A binder at this site had to pair with exposed tyrosines and backbone along a strand while also fitting a helical patch where aliphatic side chains lay among polar and acidic ones. The target was a CdiI immunity protein domain-containing protein from Yersinia intermedia, and the binder was a nanobody.

Target sequence: MNKELKLFDDVLYISNAEYIYNVLHSIQKDDRLSDVIDLLDEDLLQIKYLNGSIVDVGWYPSFDESGYFKVMSIRHDDWENPIYSSTLGFSLNQLLEEIKMAISKI

Starting nanobody: QVQLQESGGGLVQPGGSLRLSCAASGSTVTNYHMGWYRQPPGKQREWVATIFKNGGIRYADSVKGRFAISRDNAKNTVYLQMNDLKPEDTAVYYCNALNPYRNSWGQGTQVTVSS

Modelled complex:
Amino acid sequence: MNKELKLFDDVLYISNAEYIYNVLHSIQKDDRLSDVIDLLDEDLLQIKYLNGSIVDVGWYPSFDESGYFKVMSIRHDDWENPIYSSTLGFSLNQLLEEIKMAISKI
Amino acid sequence: QVQLQESGGGLVQPGGSLRLSCAASGSTVTNYHMGWYRQPPGKQREWVATIFKNGGIRYADSVKGRFAISRDNAKNTVYLQMNDLKPEDTAVYYCNALNPYRNSWGQGTQVTVSS
Repeated sequence: MNKELKLFDDVLYISNAEYIYNVLHSIQKDDRLSDVIDLLDEDLLQIKYLNGSIVDVGWYPSFDESGYFKVMSIRHDDWENPIYSSTLGFSLNQLLEEIKMAISKI
Repeated sequence: QVQLQESGGGLVQPGGSLRLSCAASGSTVTNYHMGWYRQPPGKQREWVATIFKNGGIRYADSVKGRFAISRDNAKNTVYLQMNDLKPEDTAVYYCNALNPYRNSWGQGTQVTVSS
């Protein structure tokens, strides 16, 4: 069963997702960091798969313009050893590509 | 488990106003990011506005300056004030409650903007 994930101007269809938590839907491609910094905490996107895998996106440190996105793919609740991990500054185009990459590793 | 019921839709002329209500039960609206979405005839559901748990508010560009989302914690209700309505605003409007554990939807209320 496919679930919809809306990111900026794109819609992705995620197979085998049990639950999607998505704050990023409210961010648009032309938003600047200063426009959205009050939304950027450690819990921005979480895709929980039926097999227990997770794709996770957060901003670190929370609400800090010097922070960064962290994108991870996690198996078996093993947050210390992600099967994919990437960090990036505030670039929504790059974030979209990193989310697609993290999904592909599940 | 939060349950959502929208009301306040109807038929209105271009330039008119409506206020939609989303009454929540089973849980408190402040535990969720609360949103309004709409589905125009023959189109996919689209985001309209969100009031986040922390009180922050964001709008889709198509409604900025015309629509206002608000939250009344005492009544456990979220509102969408819609002003300067246009035929393009015709849609079924849905209330949404989102947190890391639940994504809940109301049944929707029809808004029709026609002369």

All structures and binding outcomes here came from computation, not measurement. Numbering ran sequentially along each chain, without an antibody scheme. Each variant was made from and compared with the template, the best design up to that point.

At the start, the nanobody's CDR3 and H33 in CDR1 lay against target strand residues Y19 and Y21. CDR2 and the nearby framework met the target's V23, H25, S26, D31 and L39.

The first variant, H33Y, was predicted to bind far worse. The binder's histidine had packed against target Y21 and hydrogen-bonded to it. With tyrosine, no reliable complex emerged, perhaps because the longer ring lacked room.

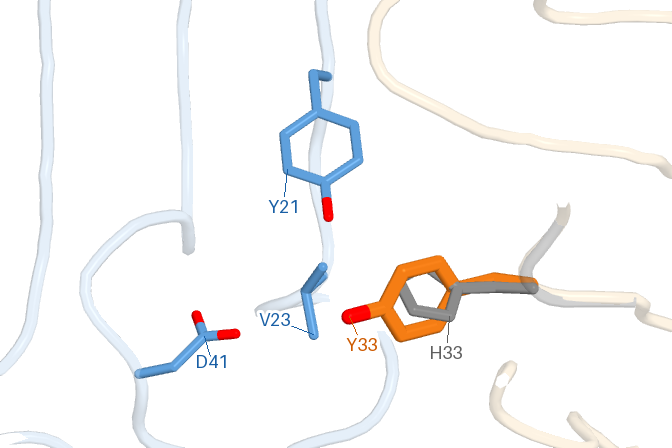
H33Y laid onto the earlier design's pose near target Y21, V23 and D41, with the old side chain gray, the new one orange and target residues blue. Each close-up shows one of several predicted models, with close polar atoms joined by dashes; the text counts only contacts that most of the models share.

N103P in CDR3 was expected to hurt greatly. The asparagine had rested against target Y19, and the variant could not be placed with confidence. Proline restricts the backbone and may have distorted the loop.

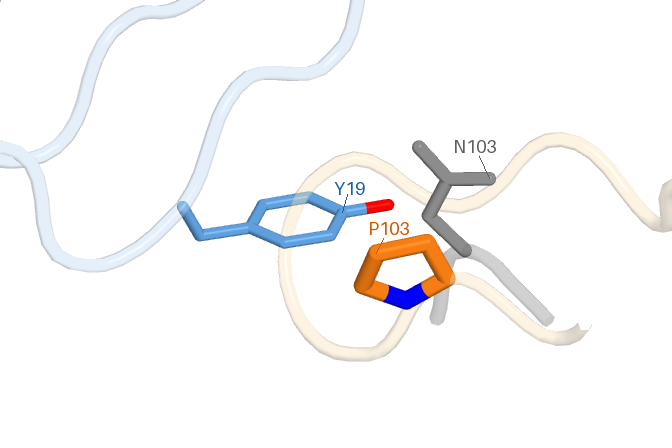
N103P laid onto the earlier design's pose beside target Y19.

With F52Y in CDR2, predicted binding stayed about level. Tyrosine kept phenylalanine's packing against target V23 and L39 and added a hydrogen bond to S26. That bond brought no clear benefit, and the template kept F52.

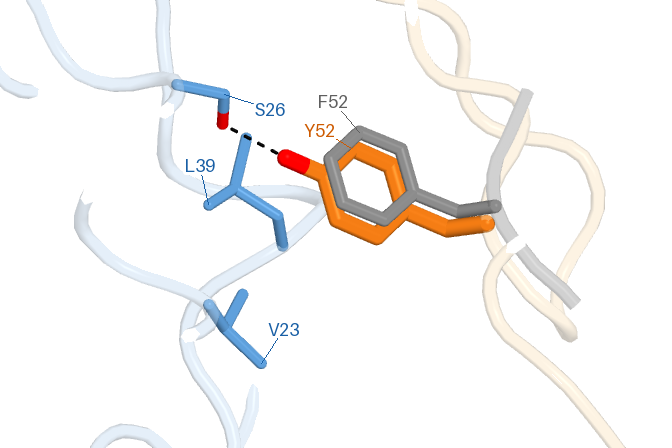
F52Y with target V23, S26 and L39.

Y101S was also expected to make little difference. Both the large ring and the small serine only grazed target Y19, so this CDR3 side chain appeared to contribute little.

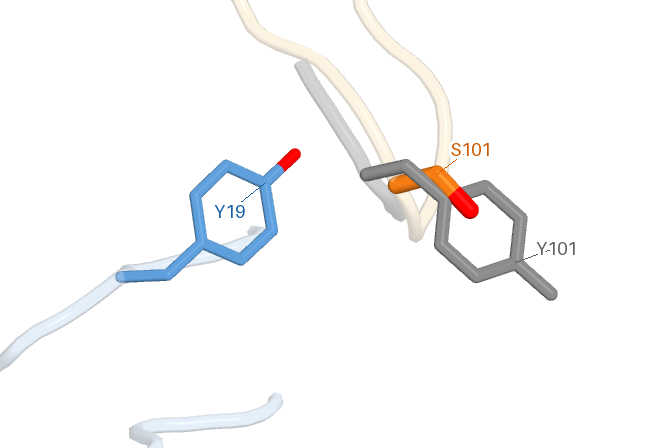
Y101S beside target Y19.

A variant combining H33Y, T50R and R102N was predicted to bind much worse. In the template, H33 had engaged target Y21, T50 had brushed H25, and the backbone of R102 had bonded to Y19. No dependable pose remained. H33Y had done as much alone, so the other replacements could not be judged.

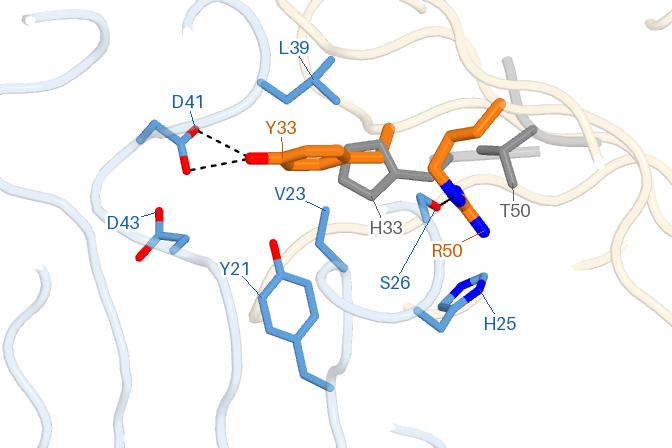
H33Y and T50R among target residues including Y21, H25 and D41.

Together, H33N, G56V and L98N were predicted to bind far better, and this variant became the template. N33 kept the hydrogen bond to target Y21 while giving up the ring packing. V56 packed against target D38, where glycine had made no steady contact. N98 lay against Y21 as leucine had, and its amide added a hydrogen bond to Y19.

Elsewhere, the binder's F52 and R58 gained packing against target S26, while its Y37 lost a hydrogen bond to H25. Small amides may have suited the target's tyrosines, and valine supplied surface that glycine lacked, but no replacement could be credited individually.

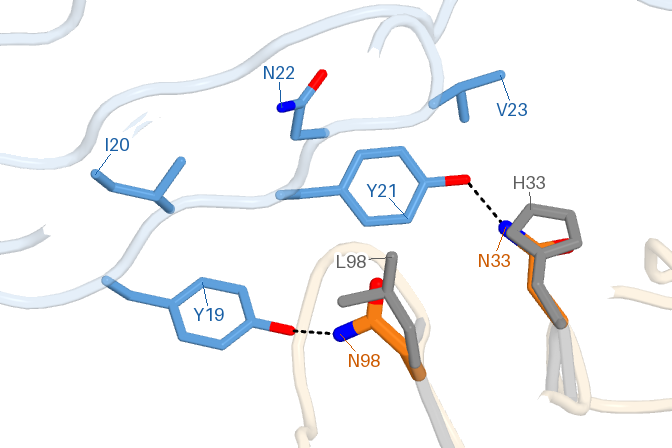
L98N and H33N beside target residues including Y19, Y21 and V23.

Y59R left the prediction essentially unchanged. The binder's tyrosine had only skimmed target Q28, and arginine found no lasting partner.

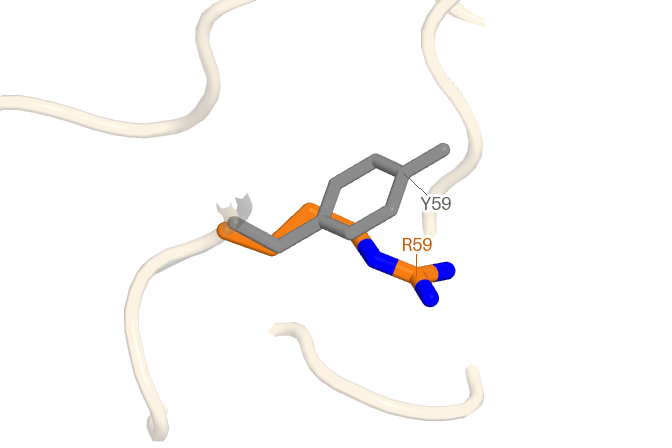
Y59R, with no target residue close enough to be drawn.

F52V was expected to hurt badly. Phenylalanine had packed against target V23, S26 and L39, whereas valine scarcely reached L39. The binder's N54 also lost its hydrogen bond to the backbone of target D38. Being hydrophobic was apparently not enough at this position.

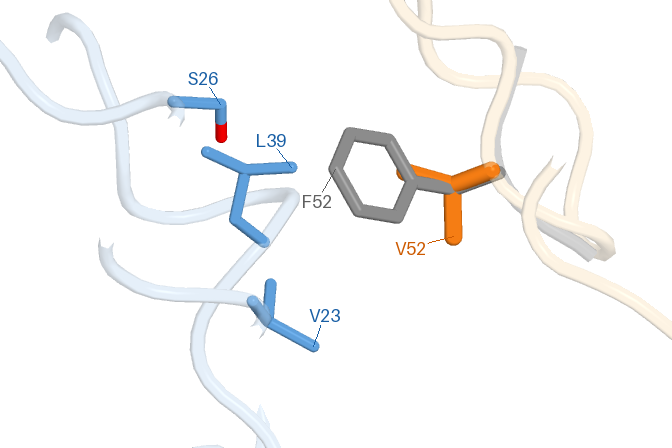
F52V with target V23, S26 and L39.

Predicted binding was also far worse for N98P. Proline still packed against target Y21 but lost the hydrogen bond to Y19, and the binder's N33 lost its bond to Y21. New bonds from framework Y37 to target H25 and from D61 to target Q28 did not compensate. The rigid residue may have disturbed the fit along the strand.

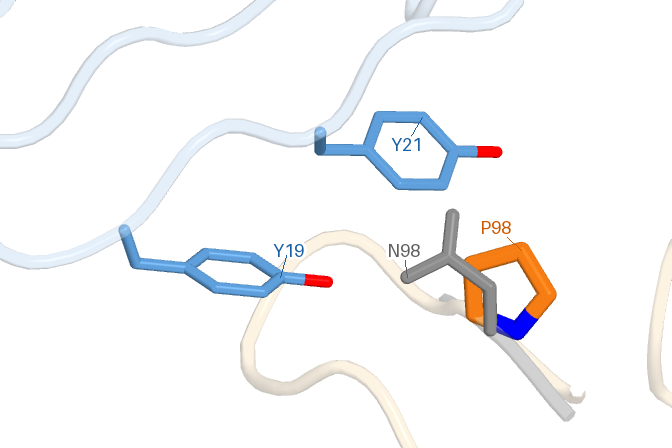
N98P beside target Y19 and Y21.

R102W was expected to be roughly neutral. Both residues hydrogen-bonded to target Y19 through their own backbone, which probably explained why such different side chains served equally well.

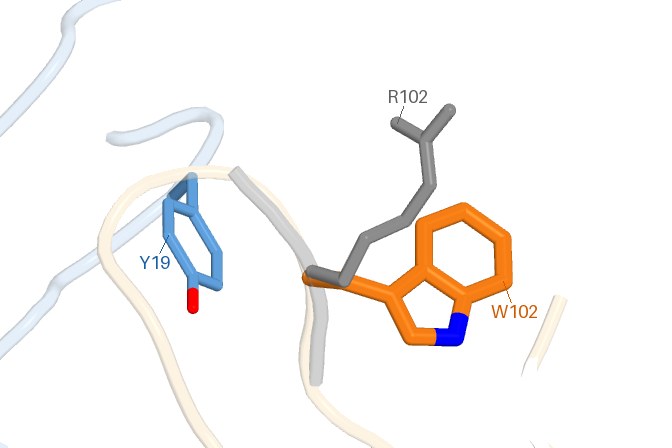
R102W beside target Y19.

The combination of F52P, Y59W and N98Y was predicted to bind far worse. It had no trustworthy pose, so the new contacts were unknown. Removing the ring that met target V23, S26 and L39 was a plausible cause, given F52V, but crowding near target Y19 and Y21 by the binder's Y98 was possible too.

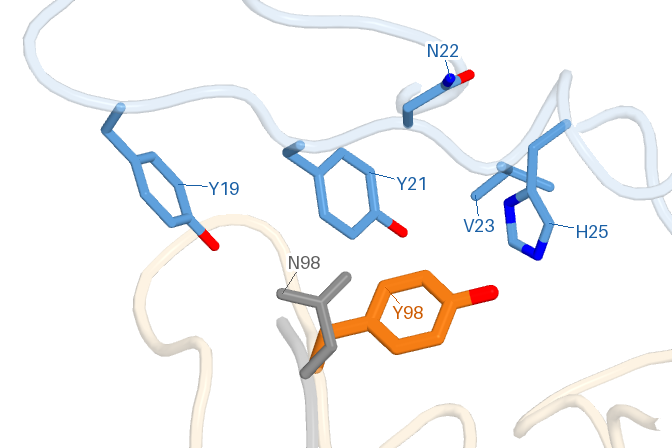
N98Y near target residues including Y19, Y21 and V23.

Y59G had no appreciable effect on the prediction. The faint contact with target Q28 disappeared along with the side chain, again suggesting that the interface depended little on it.

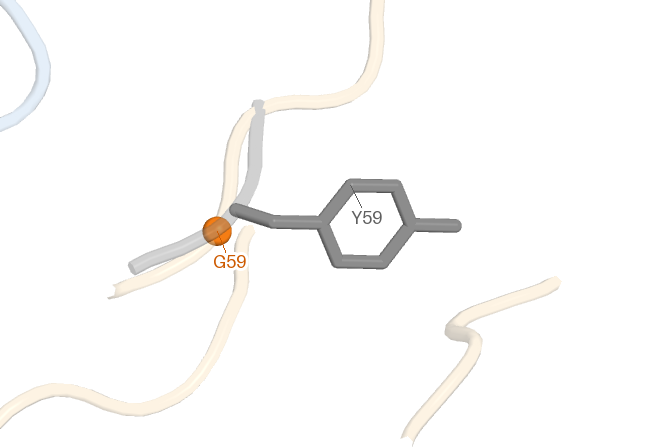
Y59G, with no target residue close enough to be drawn.

F52Y, now made on the template carrying N33, V56 and N98, was expected to help and was carried forward. Tyrosine packed against target V23, H25 and L39, and hydrogen-bonded to S26 and the backbone of V23. The binder's T50 also gained a bond to H25. The earlier, neutral F52Y had lacked the bond to V23 and these H25 contacts, so the hydroxyl's value seemed to depend on how the rest of the binder seated the ring.

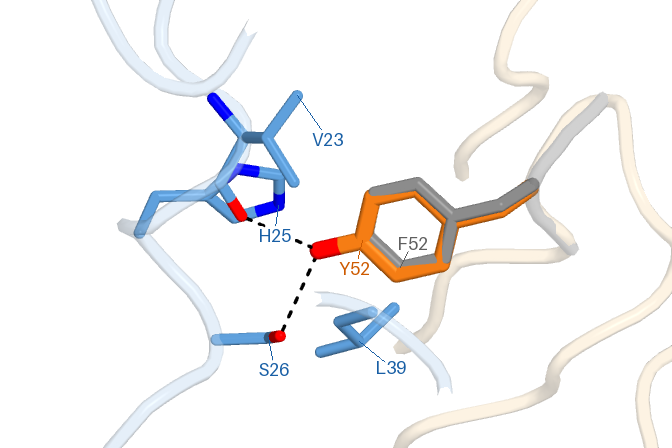
F52Y with target V23, H25, S26 and L39.

The N103E variant was predicted to bind better and became the template. Glutamate packed against target Y19 as asparagine had, while the binder's N98 lost its hydrogen bond to Y19. No new salt bridge appeared, and the contacts did not explain the gain.

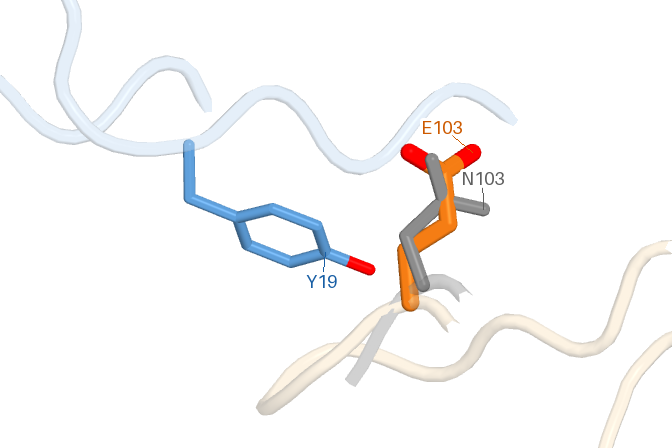
N103E beside target Y19.

For Y52R, the prediction was much worse binding. Arginine still packed against target V23 and L39, and it gained a salt bridge with D41 and a bond to the backbone of L39. However, tyrosine's bonds to V23 and S26 were lost, as were those from binder T50 to target H25 and from binder N54 to target D38. Pairing charges apparently could not make up for the ring's fit.

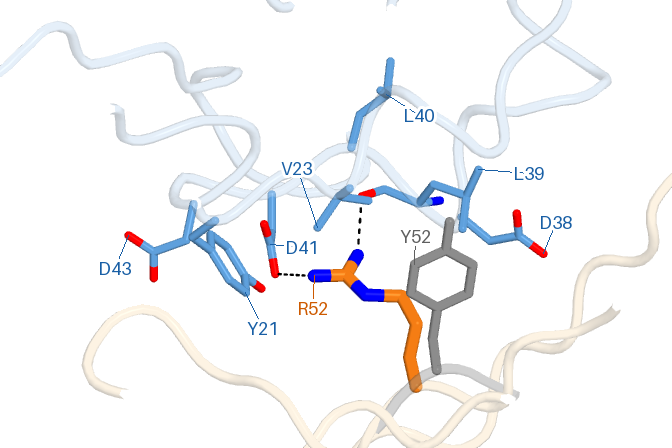
Y52R among target residues including V23, L39 and D41.

T50I, N99I and P100Y together were expected to hurt severely. Isoleucine at 50 could not keep threonine's hydrogen bond to target H25, and the binder's Y52 lost its packing there. I99 preserved the backbone bond to target Y19. Y100 still lay against target Y21 and reached Q46, but lost proline's backbone bond to K48. Either the H25 or the K48 contact could have mattered, and the variant did not separate them.

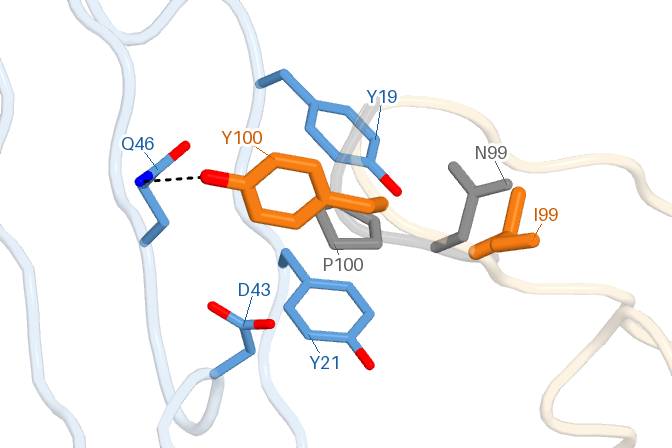
P100Y and N99I with target Y19, Y21, D43 and Q46.

Y101M was predicted to bind about as well as the template. Methionine, like tyrosine, made only glancing contact with target Y19 and K48, consistent with the tolerance of serine here.

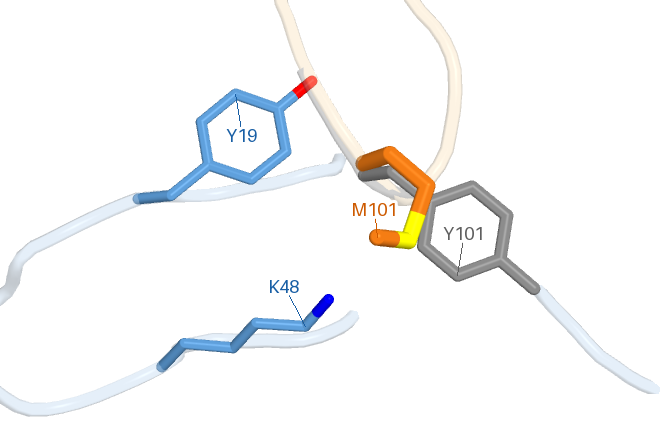
Y101M with target Y19 and K48.

E103L was expected to hurt. Leucine also packed against target Y19, and the binder's N98 even regained contacts with Y19 and Y21. The contacts therefore gave no clear reason, although the position may have preferred a polar side chain.

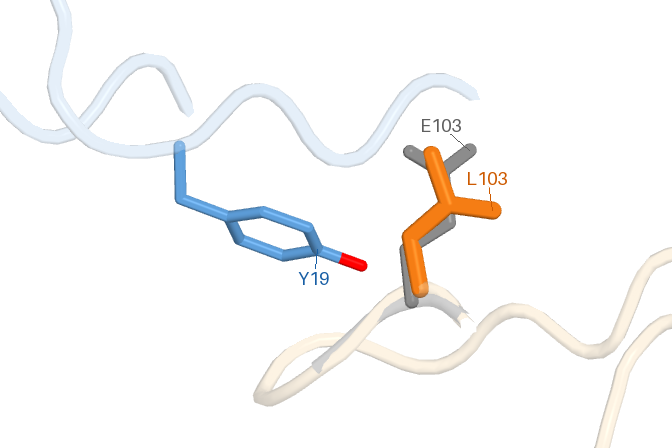
E103L beside target Y19.

With Y52K, the nanobody was predicted to bind far worse. Lysine formed a salt bridge with target D41 and kept contact with L39, but gave up V23, H25 and S26. Hydrogen bonds from the binder's T50, N54 and D61 vanished too. As with arginine, reaching the acid seemed to come at the expense of the surrounding contacts.

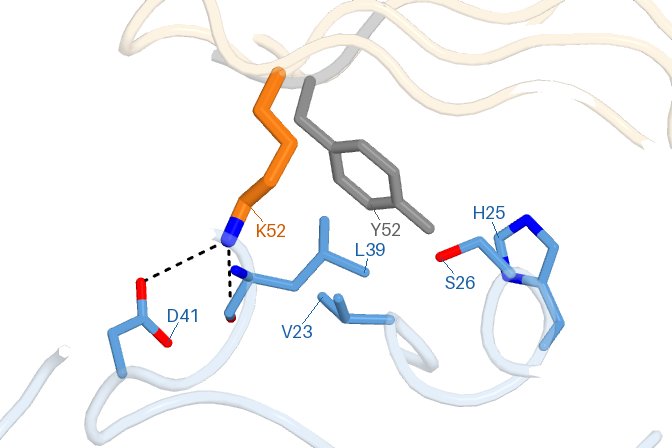
Y52K with target V23, H25, S26, L39 and D41.

The best design overall carried H33N, F52Y, G56V, L98N and N103E. It had a confidently modelled interface and was predicted to bind far better than the starting nanobody.

Final nanobody: QVQLQESGGGLVQPGGSLRLSCAASGSTVTNYNMGWYRQPPGKQREWVATIYKNGVIRYADSVKGRFAISRDNAKNTVYLQMNDLKPEDTAVYYCNANNPYRESWGQGTQVTVSS

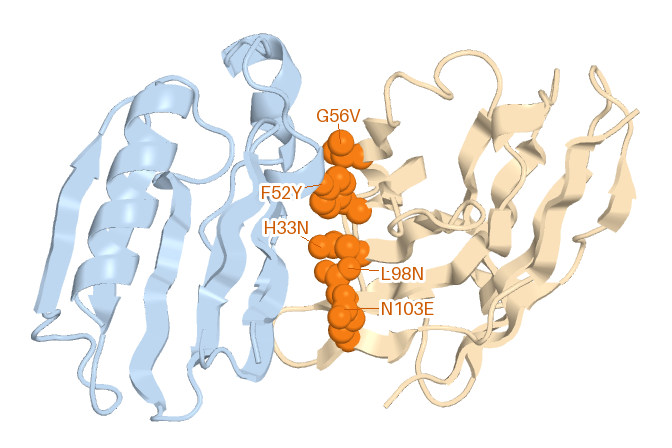
The whole final complex, with the target pale blue, the binder pale orange and side chains that differ from the start as orange spheres.

At the target's helical patch, the predictions favored an aromatic ring at binder position 52, ideally a tyrosine able to bond to S26 and the backbone of V23. Around it, binder W47 and T50 hydrogen-bonded to target H25, N54 and V56 met target D38, and R58 formed a salt bridge with target D31. These supporting contacts were not tested individually.

Along the strand, the favored design had small amides at binder positions 33 and 98, adopted together with V56, and glutamate at 103 against target Y19. Binder P100 lay against target Y21, while the backbones of residues 99 and 102 bonded to Y19. Positions 59, 101 and 102 tolerated the side chains tried singly. The predictions argued against tyrosine at 33, proline at 98 or 103, leucine at 103, and a small or positively charged residue at 52, even one that reached target D41.